Q: What chemical problem does this site pose?

A: The target, a carboxypeptidase regulatory-like domain-containing protein from Micrococcales, presents a strand edge lined with valine, threonine and methionine. A binder must satisfy its backbone hydrogen bonds while covering the largely nonpolar side chains nearby. All structures and binding changes here come from a model evaluating predicted interfaces, and none is measured.

Q: The target sequence is: MSVVRSSLSALVSVLAEAVAPDSVGVSDGGGPGSTDAVPTDPVIVRVLTLERIGRSRRDGPVLDLELSAAVSCTGPRSLENAEQMLTAVENTSRYSVAPLTPEASSAAGLGFLVRVPVTLRLTEPSGPAILEPVHVTTMVGRRLSGVVVGPDGRGIAGVSIRSRASSVSVASDTTGRFTLLSSLEAVQQFTVEFRGVTRLVTAPVDPALVLTWAPT

The starting minibinder, 66 residues long, is: GAFVQRGGGFTWFIFDLESLEEFLEENGDRMDPDDRYILEEALEELEELVEVYDPDNAYVIEEYRD

Computed backbone of the complex, before any changes:
């Protein structure tokens, strides 16, 4: 797996933990109205640059880089989201925050720049090929939104949900809601895991996707 | 658009056709060549899918273990 991609994923994880997890997207051209599944308060992470910092390392094949990502947010909660994300980024000691330059500004909304240090270890050209490639698949599907509830009908937070149609999983939010990529089928199967217990749940996805969790 | 999901020790980057094209145009020269090649192969598959399916229903999913 690429160290640069891991560093981007770590940043996205920090942002997603600070706000609704399904609100954070990585895009350059994801303006309002560009997708069916636009979140209420979208957060867009755009990679701007990957620059070399430090021109030499005395010892060994190490390359120091700085990943610059623009973070923008829109919607009715954009101020709260920006504050929460800035707080989360500032609490992560390796990151630094900067104001967006006019060139880096998106068309609308609040934004800031995050600088992320990335260290690559350069491989000498003599070994076998890298054996941990990005695992990439294609899929026909759509984003589905739903809720996971207990026997009393109340939403359950922190439930892991995965469609049997894909490898992607997501955690339910504080109200038990989730959004995930799944198939186009009207009735689908989901793997639902909570507190170390896994269940297979079959449910219709239209007009509303409701997954019921029971400990027994 | 492109979006990210996390769970179970994994992070997934999810692209539709338009967002994958934009990502490769903006970032392709900075990517690991093997990763770029894999995404370009996936782009070709996605281009074939959108001949049959609605572009809003066709995706590429990149999976990373945290």
């Amino acid at each position: 797996m690429s160290v640069v991609r891991s560093s981007l994923s770590a940043l996205v994880s920090v942002l997603a933990e600070a706000v609704a997890p399904d609100s954070v997207g990585v895009s350059d051209g994801g303006g309002p109205g560009s997708t069916d599944a636009v979140p209420t308060d979208p957060v867009i992470v755009r990679v701007l640059t990957l620059e070399r910092i430090g021109r030499s390392r005395r010892d060994g094949p190490v390359l120091d880089l700085e990943l610059s990502a623009a973070v923008s947010c829109t919607g009715p909660r954009s101020l709260e989201n920006a504050e929460q994300m800035l707080t989360a980024v500032e609490n992560t000691s390796r990151y630094s925050v900067a104001p967006l330059t006019p060139e880096a500004s998106s068309a609308a909304g609040l934004g800031f720049l995050v600088r992320v240090p990335v260290t690559l270890r350069l491989t000498e050209p003599s070994g076998p090929a890298i054996l941990e490639p990005v695992h990439v698949t294609t899929m026909v599907g759509r984003r589905l939104s739903g809720v996971v509830v207990g026997p009393d009908g109340r939403g359950i937070a922190g439930v892991s949900i995965r469609s049997r149609a894909s490898s992607v999983s997501v955690a339910s939010d504080t109200t038990g809601r989730f959004t995930l990529l799944s198939s186009l089928e009207a009735v689908q199967q989901f793997t639902v895991e909570f507190r170390g217990v896994t269940r297979l749940v079959t449910a219709p996805v239209d007009p509303a996707l409701v997954l019921t969790w029971a400990p027994t | 658009g492109a979006f990210v999901q996390r769970g179970g020790g994994f992070t997934w980057f999810i692209f539709d056709l338009e967002s994958l094209e934009e990502f490769l145009e903006e970032n392709g020269d900075r990517m690991d060549p093997d990763d770029r090649y894999i995404l370009e192969e996936a782009l070709e598959e996605l281009e074939e899918l959108v001949e049959v399916y609605d572009p809003d229903n066709a995706y590429v999913i990149e999976e990373y273990r945290d």

How do they meet?

A: The binder's third strand pairs with the target's edge from H135 to G141. Its first two strands cover the target's V168 and L181, while its second helix lies over V136, T138 and V140. Each trial alters the template, meaning the best design so far.

Q: What does A2K do in the first strand?

A: Predicted binding is essentially unchanged, and the template stays. Neither alanine nor lysine holds a steady contact here. The pose shifts and the binder's R65 reaches the target's E132, without evident benefit.

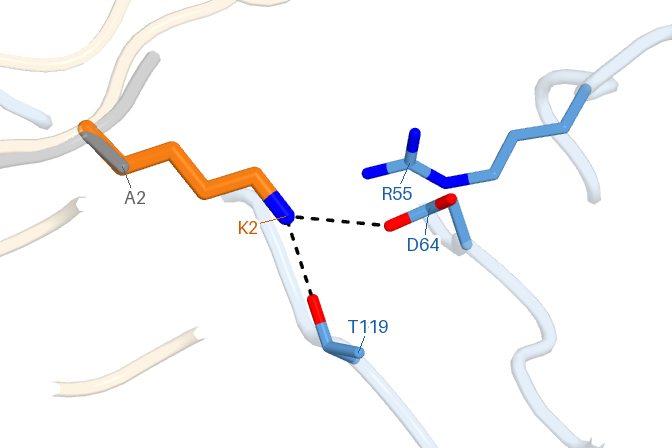
A2K near the target's R55, D64 and T119, with the old side chain gray, the new one orange and target residues blue. These views use one predicted model apiece and draw its polar contacts as dashes; the text goes by what most predictions agree on, which may be fewer bonds.

Q: What about D32S in a loop, with D35T in the second helix?

A: The modelled interface improves, and this becomes the template. D32 has no stable partner and D35 only grazes the target's V134. In a shifted pose, S32 and T35 both hydrogen-bond to the target's E132, and T35 rests against P133. The binder's N27, R30 and M31 also reach the target's I130, though E62 and Y64 lose earlier contacts. Removing two negative charges near a glutamate plausibly helps, but neither substitution is tested alone.

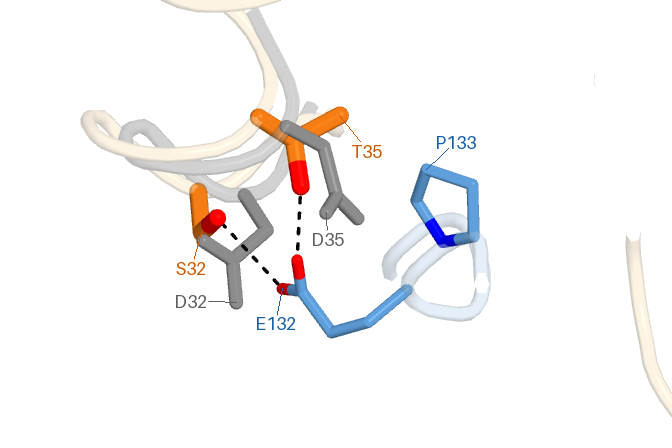
D32S and D35T with the target's E132 and P133.

Q: How do F15L, Y59W and Y64F fare, in the second and third strands?

A: The model sees little difference, so none is kept. Position 15 stays out of contact. W59 preserves the backbone pairing with the target's M139 and the packing against G141 and L181, adding a hydrogen bond to G141's backbone. F64 covers the target's L131, E132 and P133 as tyrosine does, suggesting that the hydroxyl is dispensable.

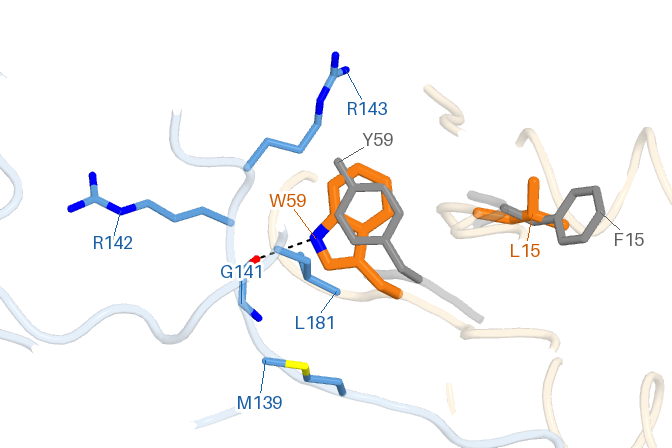
Y59W and F15L, with the target's M139, G141 and L181.

Q: And E25R in the first helix, with D29A in the following loop?

A: The complex is predicted to be about as stable, and the template stands. The binder gives up E25's salt bridge to the target's R57, along with D29's contact with P61 and hydrogen bonds to S126. Neither replacement finds a partner. Those polar interactions apparently add little, perhaps because water competes for them.

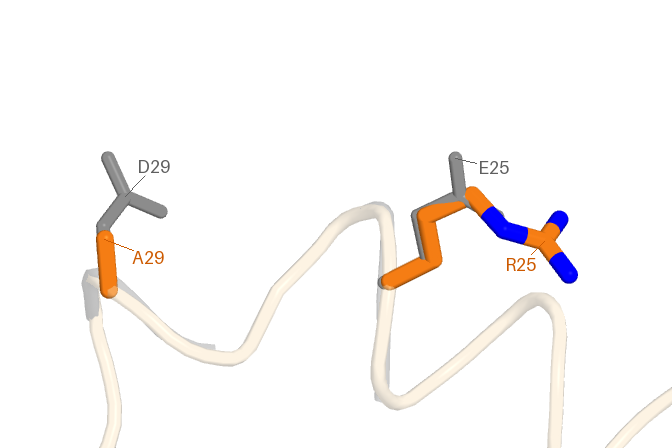
E25R and D29A, with no target residue close enough to draw.

Q: What follows from F3Y in the first strand, with L46A and L49V in the second helix?

A: This variant is far less likely to bind, by the model, and is dropped. In the template, F3 lies against the target's R143, L46 brushes T138 and L49 covers V140. The variant has no reliable placement. Shortening two leucines could weaken both the interface and the binder's core, though the added hydroxyl may also matter.

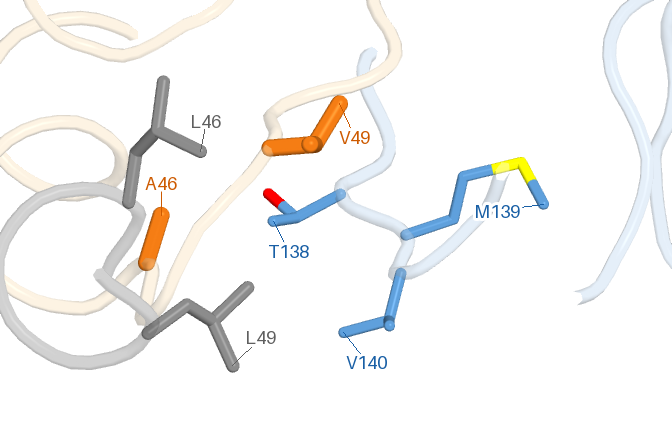
L46A and L49V overlaid on the template's pose, by the target's T138, M139 and V140.

Q: What happens with I14F in the second strand and R30T in the loop?

A: The design is predicted to bind more weakly and is set aside. F14 keeps isoleucine's contact with the target's L181 and adds V168. However, R30's contacts with the target's G127, P128 and I130, hydrogen bonds included, vanish with threonine, and the pose moves. Losing that hold may be the cost, although the bulkier F14 could contribute.

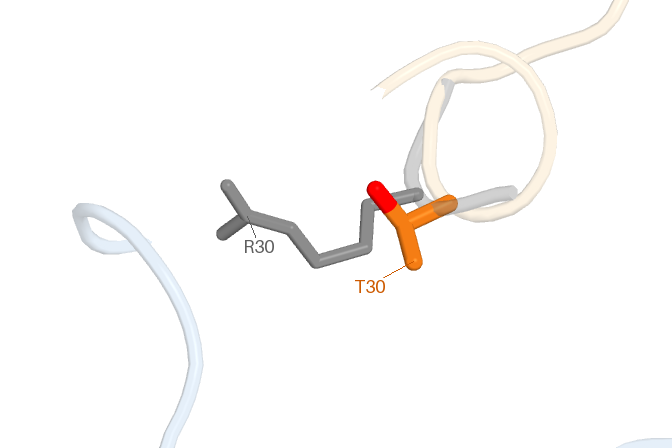
R30T, with no target residue within drawing range.

Q: How about N27L in the first helix, with E62S in the third strand?

A: The modelled interface holds level, and neither is adopted. L27 lacks asparagine's contact with the target's I130, while serine, like glutamate, only skims H135 and V136. Both positions seem peripheral.

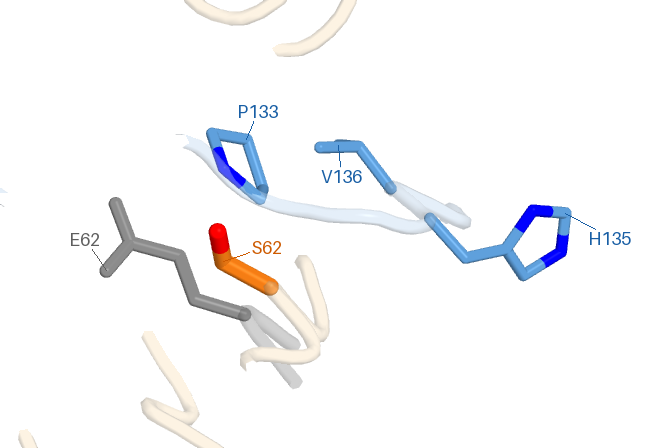
E62S beside the target's P133, H135 and V136.

Q: What does R65A do at the end of the third strand?

A: It leaves predicted binding much as it is, so arginine stays. Both residues make only glancing contact with the target's V134, so there is probably little to lose.

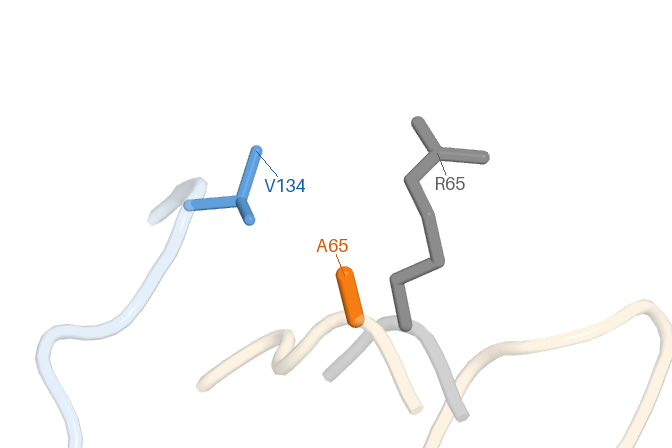
R65A with the target's V134.

Q: And N27E, alone?

A: No appreciable change in binding is predicted, and the template remains. Glutamate makes no lasting contact, and the binder's positions 27, 30 and 31 all lose their packing against the target's I130. That packing therefore appears expendable.

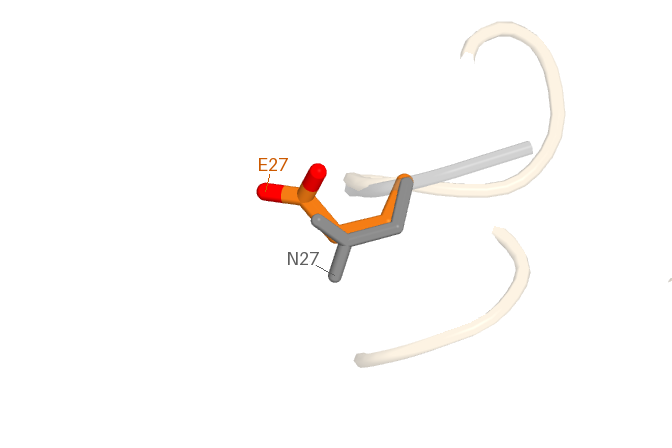
N27E, with no target residue near enough to show.

Q: What about Q5V and W12H in the first two strands, with I38L in the second helix?

A: Together they are predicted to stabilize the complex, making a new template. Q5 touches the target's V168 and hydrogen-bonds to T179's backbone, whereas V5 meets V170. W12 spans the target's S167 to S169, while the smaller H12 contacts just V168. L38 sits more loosely against the target's V136. The binder also gains a backbone hydrogen bond from R6 to the target's A171, plus contacts from F3 to L181 and F23 to L131. Smaller side chains may let the sheets settle together, but no single substitution can take the credit.

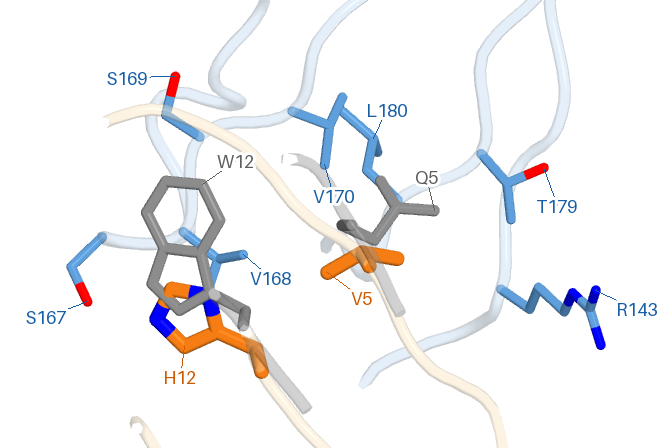
Q5V and W12H, with the target's S167 to V170 and T179.

Q: What comes of R30W in the loop, with Y59E in the third strand?

A: The modelled interface deteriorates sharply, and both are discarded. The template's R30 hydrogen-bonds to the target's backbone at A129 and L131, and Y59 covers G141 and L181. The model cannot place the variant with confidence. A charge beside that leucine could be costly, as could a rigid tryptophan in the loop.

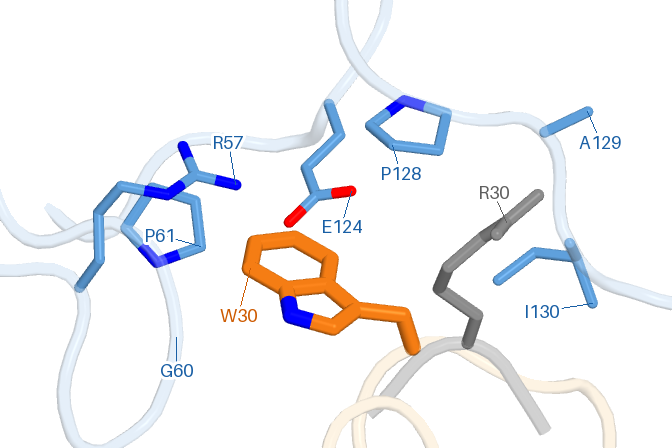
R30W overlaid on the template's pose, near the target's P128, A129 and I130.

Q: How does H12L fare?

A: It is predicted to bind much more weakly, so histidine stays. H12 rests on the target's V168, which might seem to suit leucine, yet no convincing complex emerges. Since tryptophan and histidine are both accommodated, a flat ring may fit better than a branched chain. The contact alone does not explain so large a loss.

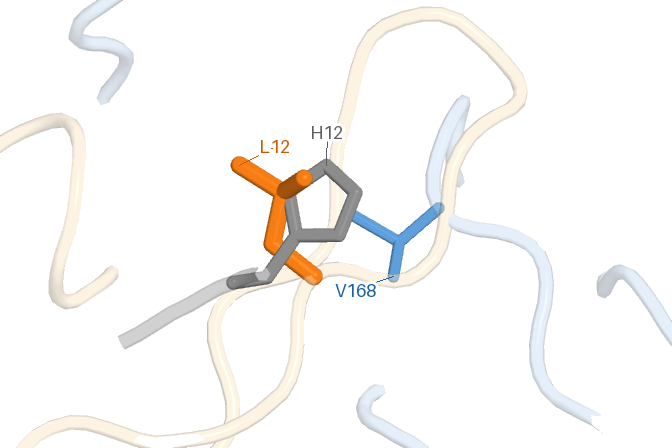
H12L overlaid on the template's pose, by the target's V168.

Q: What does G7H do in the first strand?

A: Tighter binding is predicted, and histidine joins the template. Glycine scarcely reaches the target's S169, V170 and A171. Histidine lies across them and hydrogen-bonds to S160. The binder's V5 also gains the target's V168, although R6 loses its backbone bond to A171. A compact polar ring seems well suited to covering this patch while satisfying a serine hydroxyl.

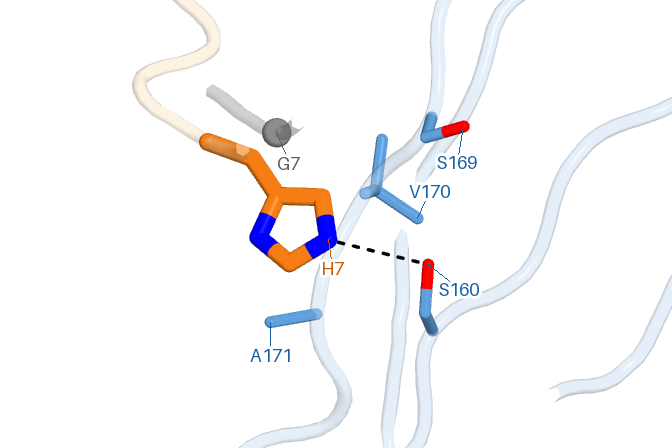
G7H with the target's S160, S169, V170 and A171.

Q: And Y64N in the third strand?

A: The substitution is predicted to destabilize the complex and is not retained. Tyrosine spans the target's L131, E132 and P133, whereas asparagine reaches only L131. The pose shifts, and the binder's F23, N27 and R30 lose interactions with L131. The broad ring probably helps hold this target loop against the binder.

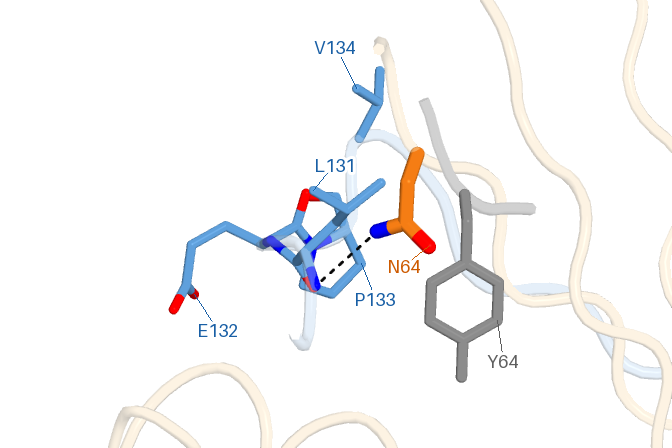
Y64N with the target's L131 to V134.

Q: What about F3L, R30M and L38P, across the first strand, loop and second helix?

A: By the model, binding becomes far less likely, and the template is unchanged. No dependable pose shows what becomes of F3's contacts with the target's R143 and L181, R30's bonds to A129 and L131, or L38's contact with V136. Proline can disrupt a helix, making it a suspect, but the effects cannot be separated.

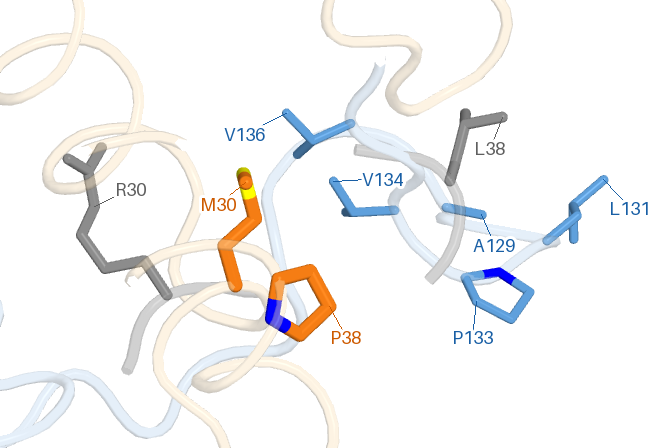
R30M and L38P, with the target's A129, L131 and V136.

Q: What happens with H7Y?

A: A large drop in binding strength is predicted, so H7 remains. Histidine bonds to the target's S160 and covers S169 to A171, while the tyrosine variant finds no trustworthy fit. Because even glycine permits a complex, excess bulk is a likelier cause than the loss of that hydrogen bond alone.

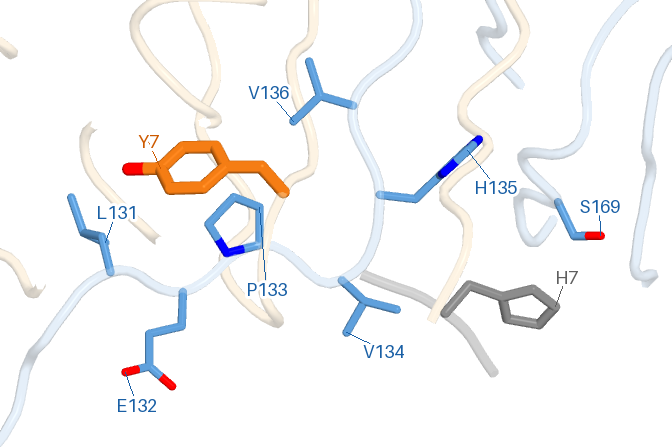
H7Y overlaid on the template's pose, with the target's L131 to V136 and S169.

Q: And Y59S?

A: The complex is predicted to be greatly destabilized, and tyrosine is kept. Serine could in principle maintain the backbone pairing with the target's M139, but cannot cover G141 and L181, and the placement becomes uncertain. With tryptophan tolerated and both serine and glutamate appearing in much poorer variants, a large aromatic face seems important.

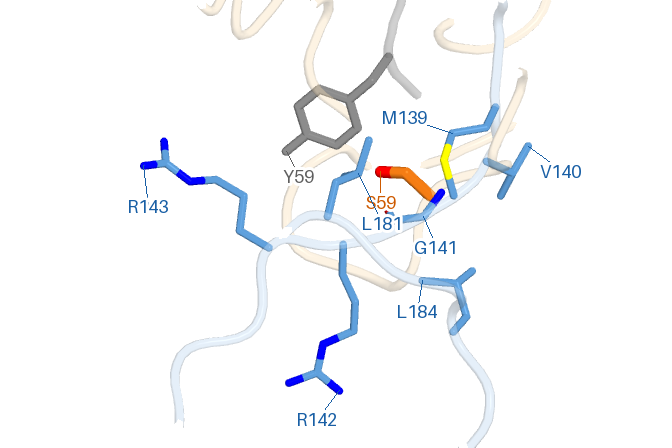
Y59S overlaid on the template's pose, near the target's M139, G141 and L181.

Q: What does Y64K do?

A: The modelled interface deteriorates severely, so Y64 stays. Lysine merely brushes the target's loop, with no salt bridge to E132. As the pose moves, the binder's N27 and R30 lose hold of the target's L131. Alongside the phenylalanine and asparagine variants, this suggests that a ring matters more here than polarity or opposite charge.

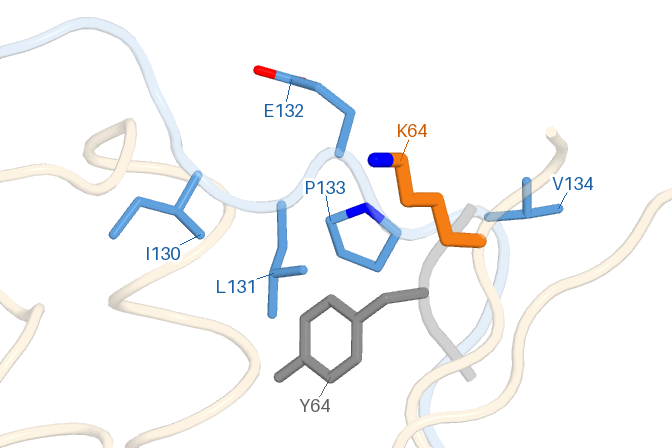
Y64K with the target's I130 to V134.

Q: Which design is best overall?

A: The one carrying Q5V, G7H, W12H, D32S, D35T and I38L. It has a confident modelled interface and is predicted to bind far more tightly than the start.

Its sequence is: GAFVVRHGGFTHFIFDLESLEEFLEENGDRMSPDTRYLLEEALEELEELVEVYDPDNAYVIEEYRD

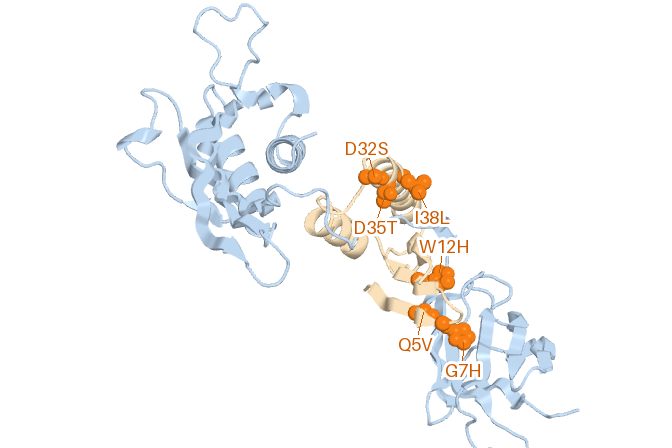
The final complex, target pale blue and binder pale orange, with side chains that differ from the start as orange spheres.

Q: What does this target want from a binder?

A: The predictions favor a strand paired with the target's edge through binder positions 57, 59, 61 and 63, flanked by aromatic rings at 59, over the target's G141 and L181, and at 64, over L131 to P133. They favor histidine at 7, reaching the target's S160, and a ring at 12, against V168.

The binder's F3, V5, I14 and I61 supply nonpolar cover on one side, and L38, L39, L49 and Y53 on the other, where E45 also hydrogen-bonds to the target's T138. R30 and T35 bond to the backbone of the target's loop. These roles rest on contacts or combined substitutions and are less certain, as is the preference for neutral residues at 32 and 35.

The model disfavors tyrosine at 7, leucine at 12, serine at 59, and asparagine or lysine at 64. Proline in the second helix, shortening its leucines and replacing R30 also look risky, while the substitutions tried at 2, 15, 25, 27, 29, 62 and 65 make little predicted difference.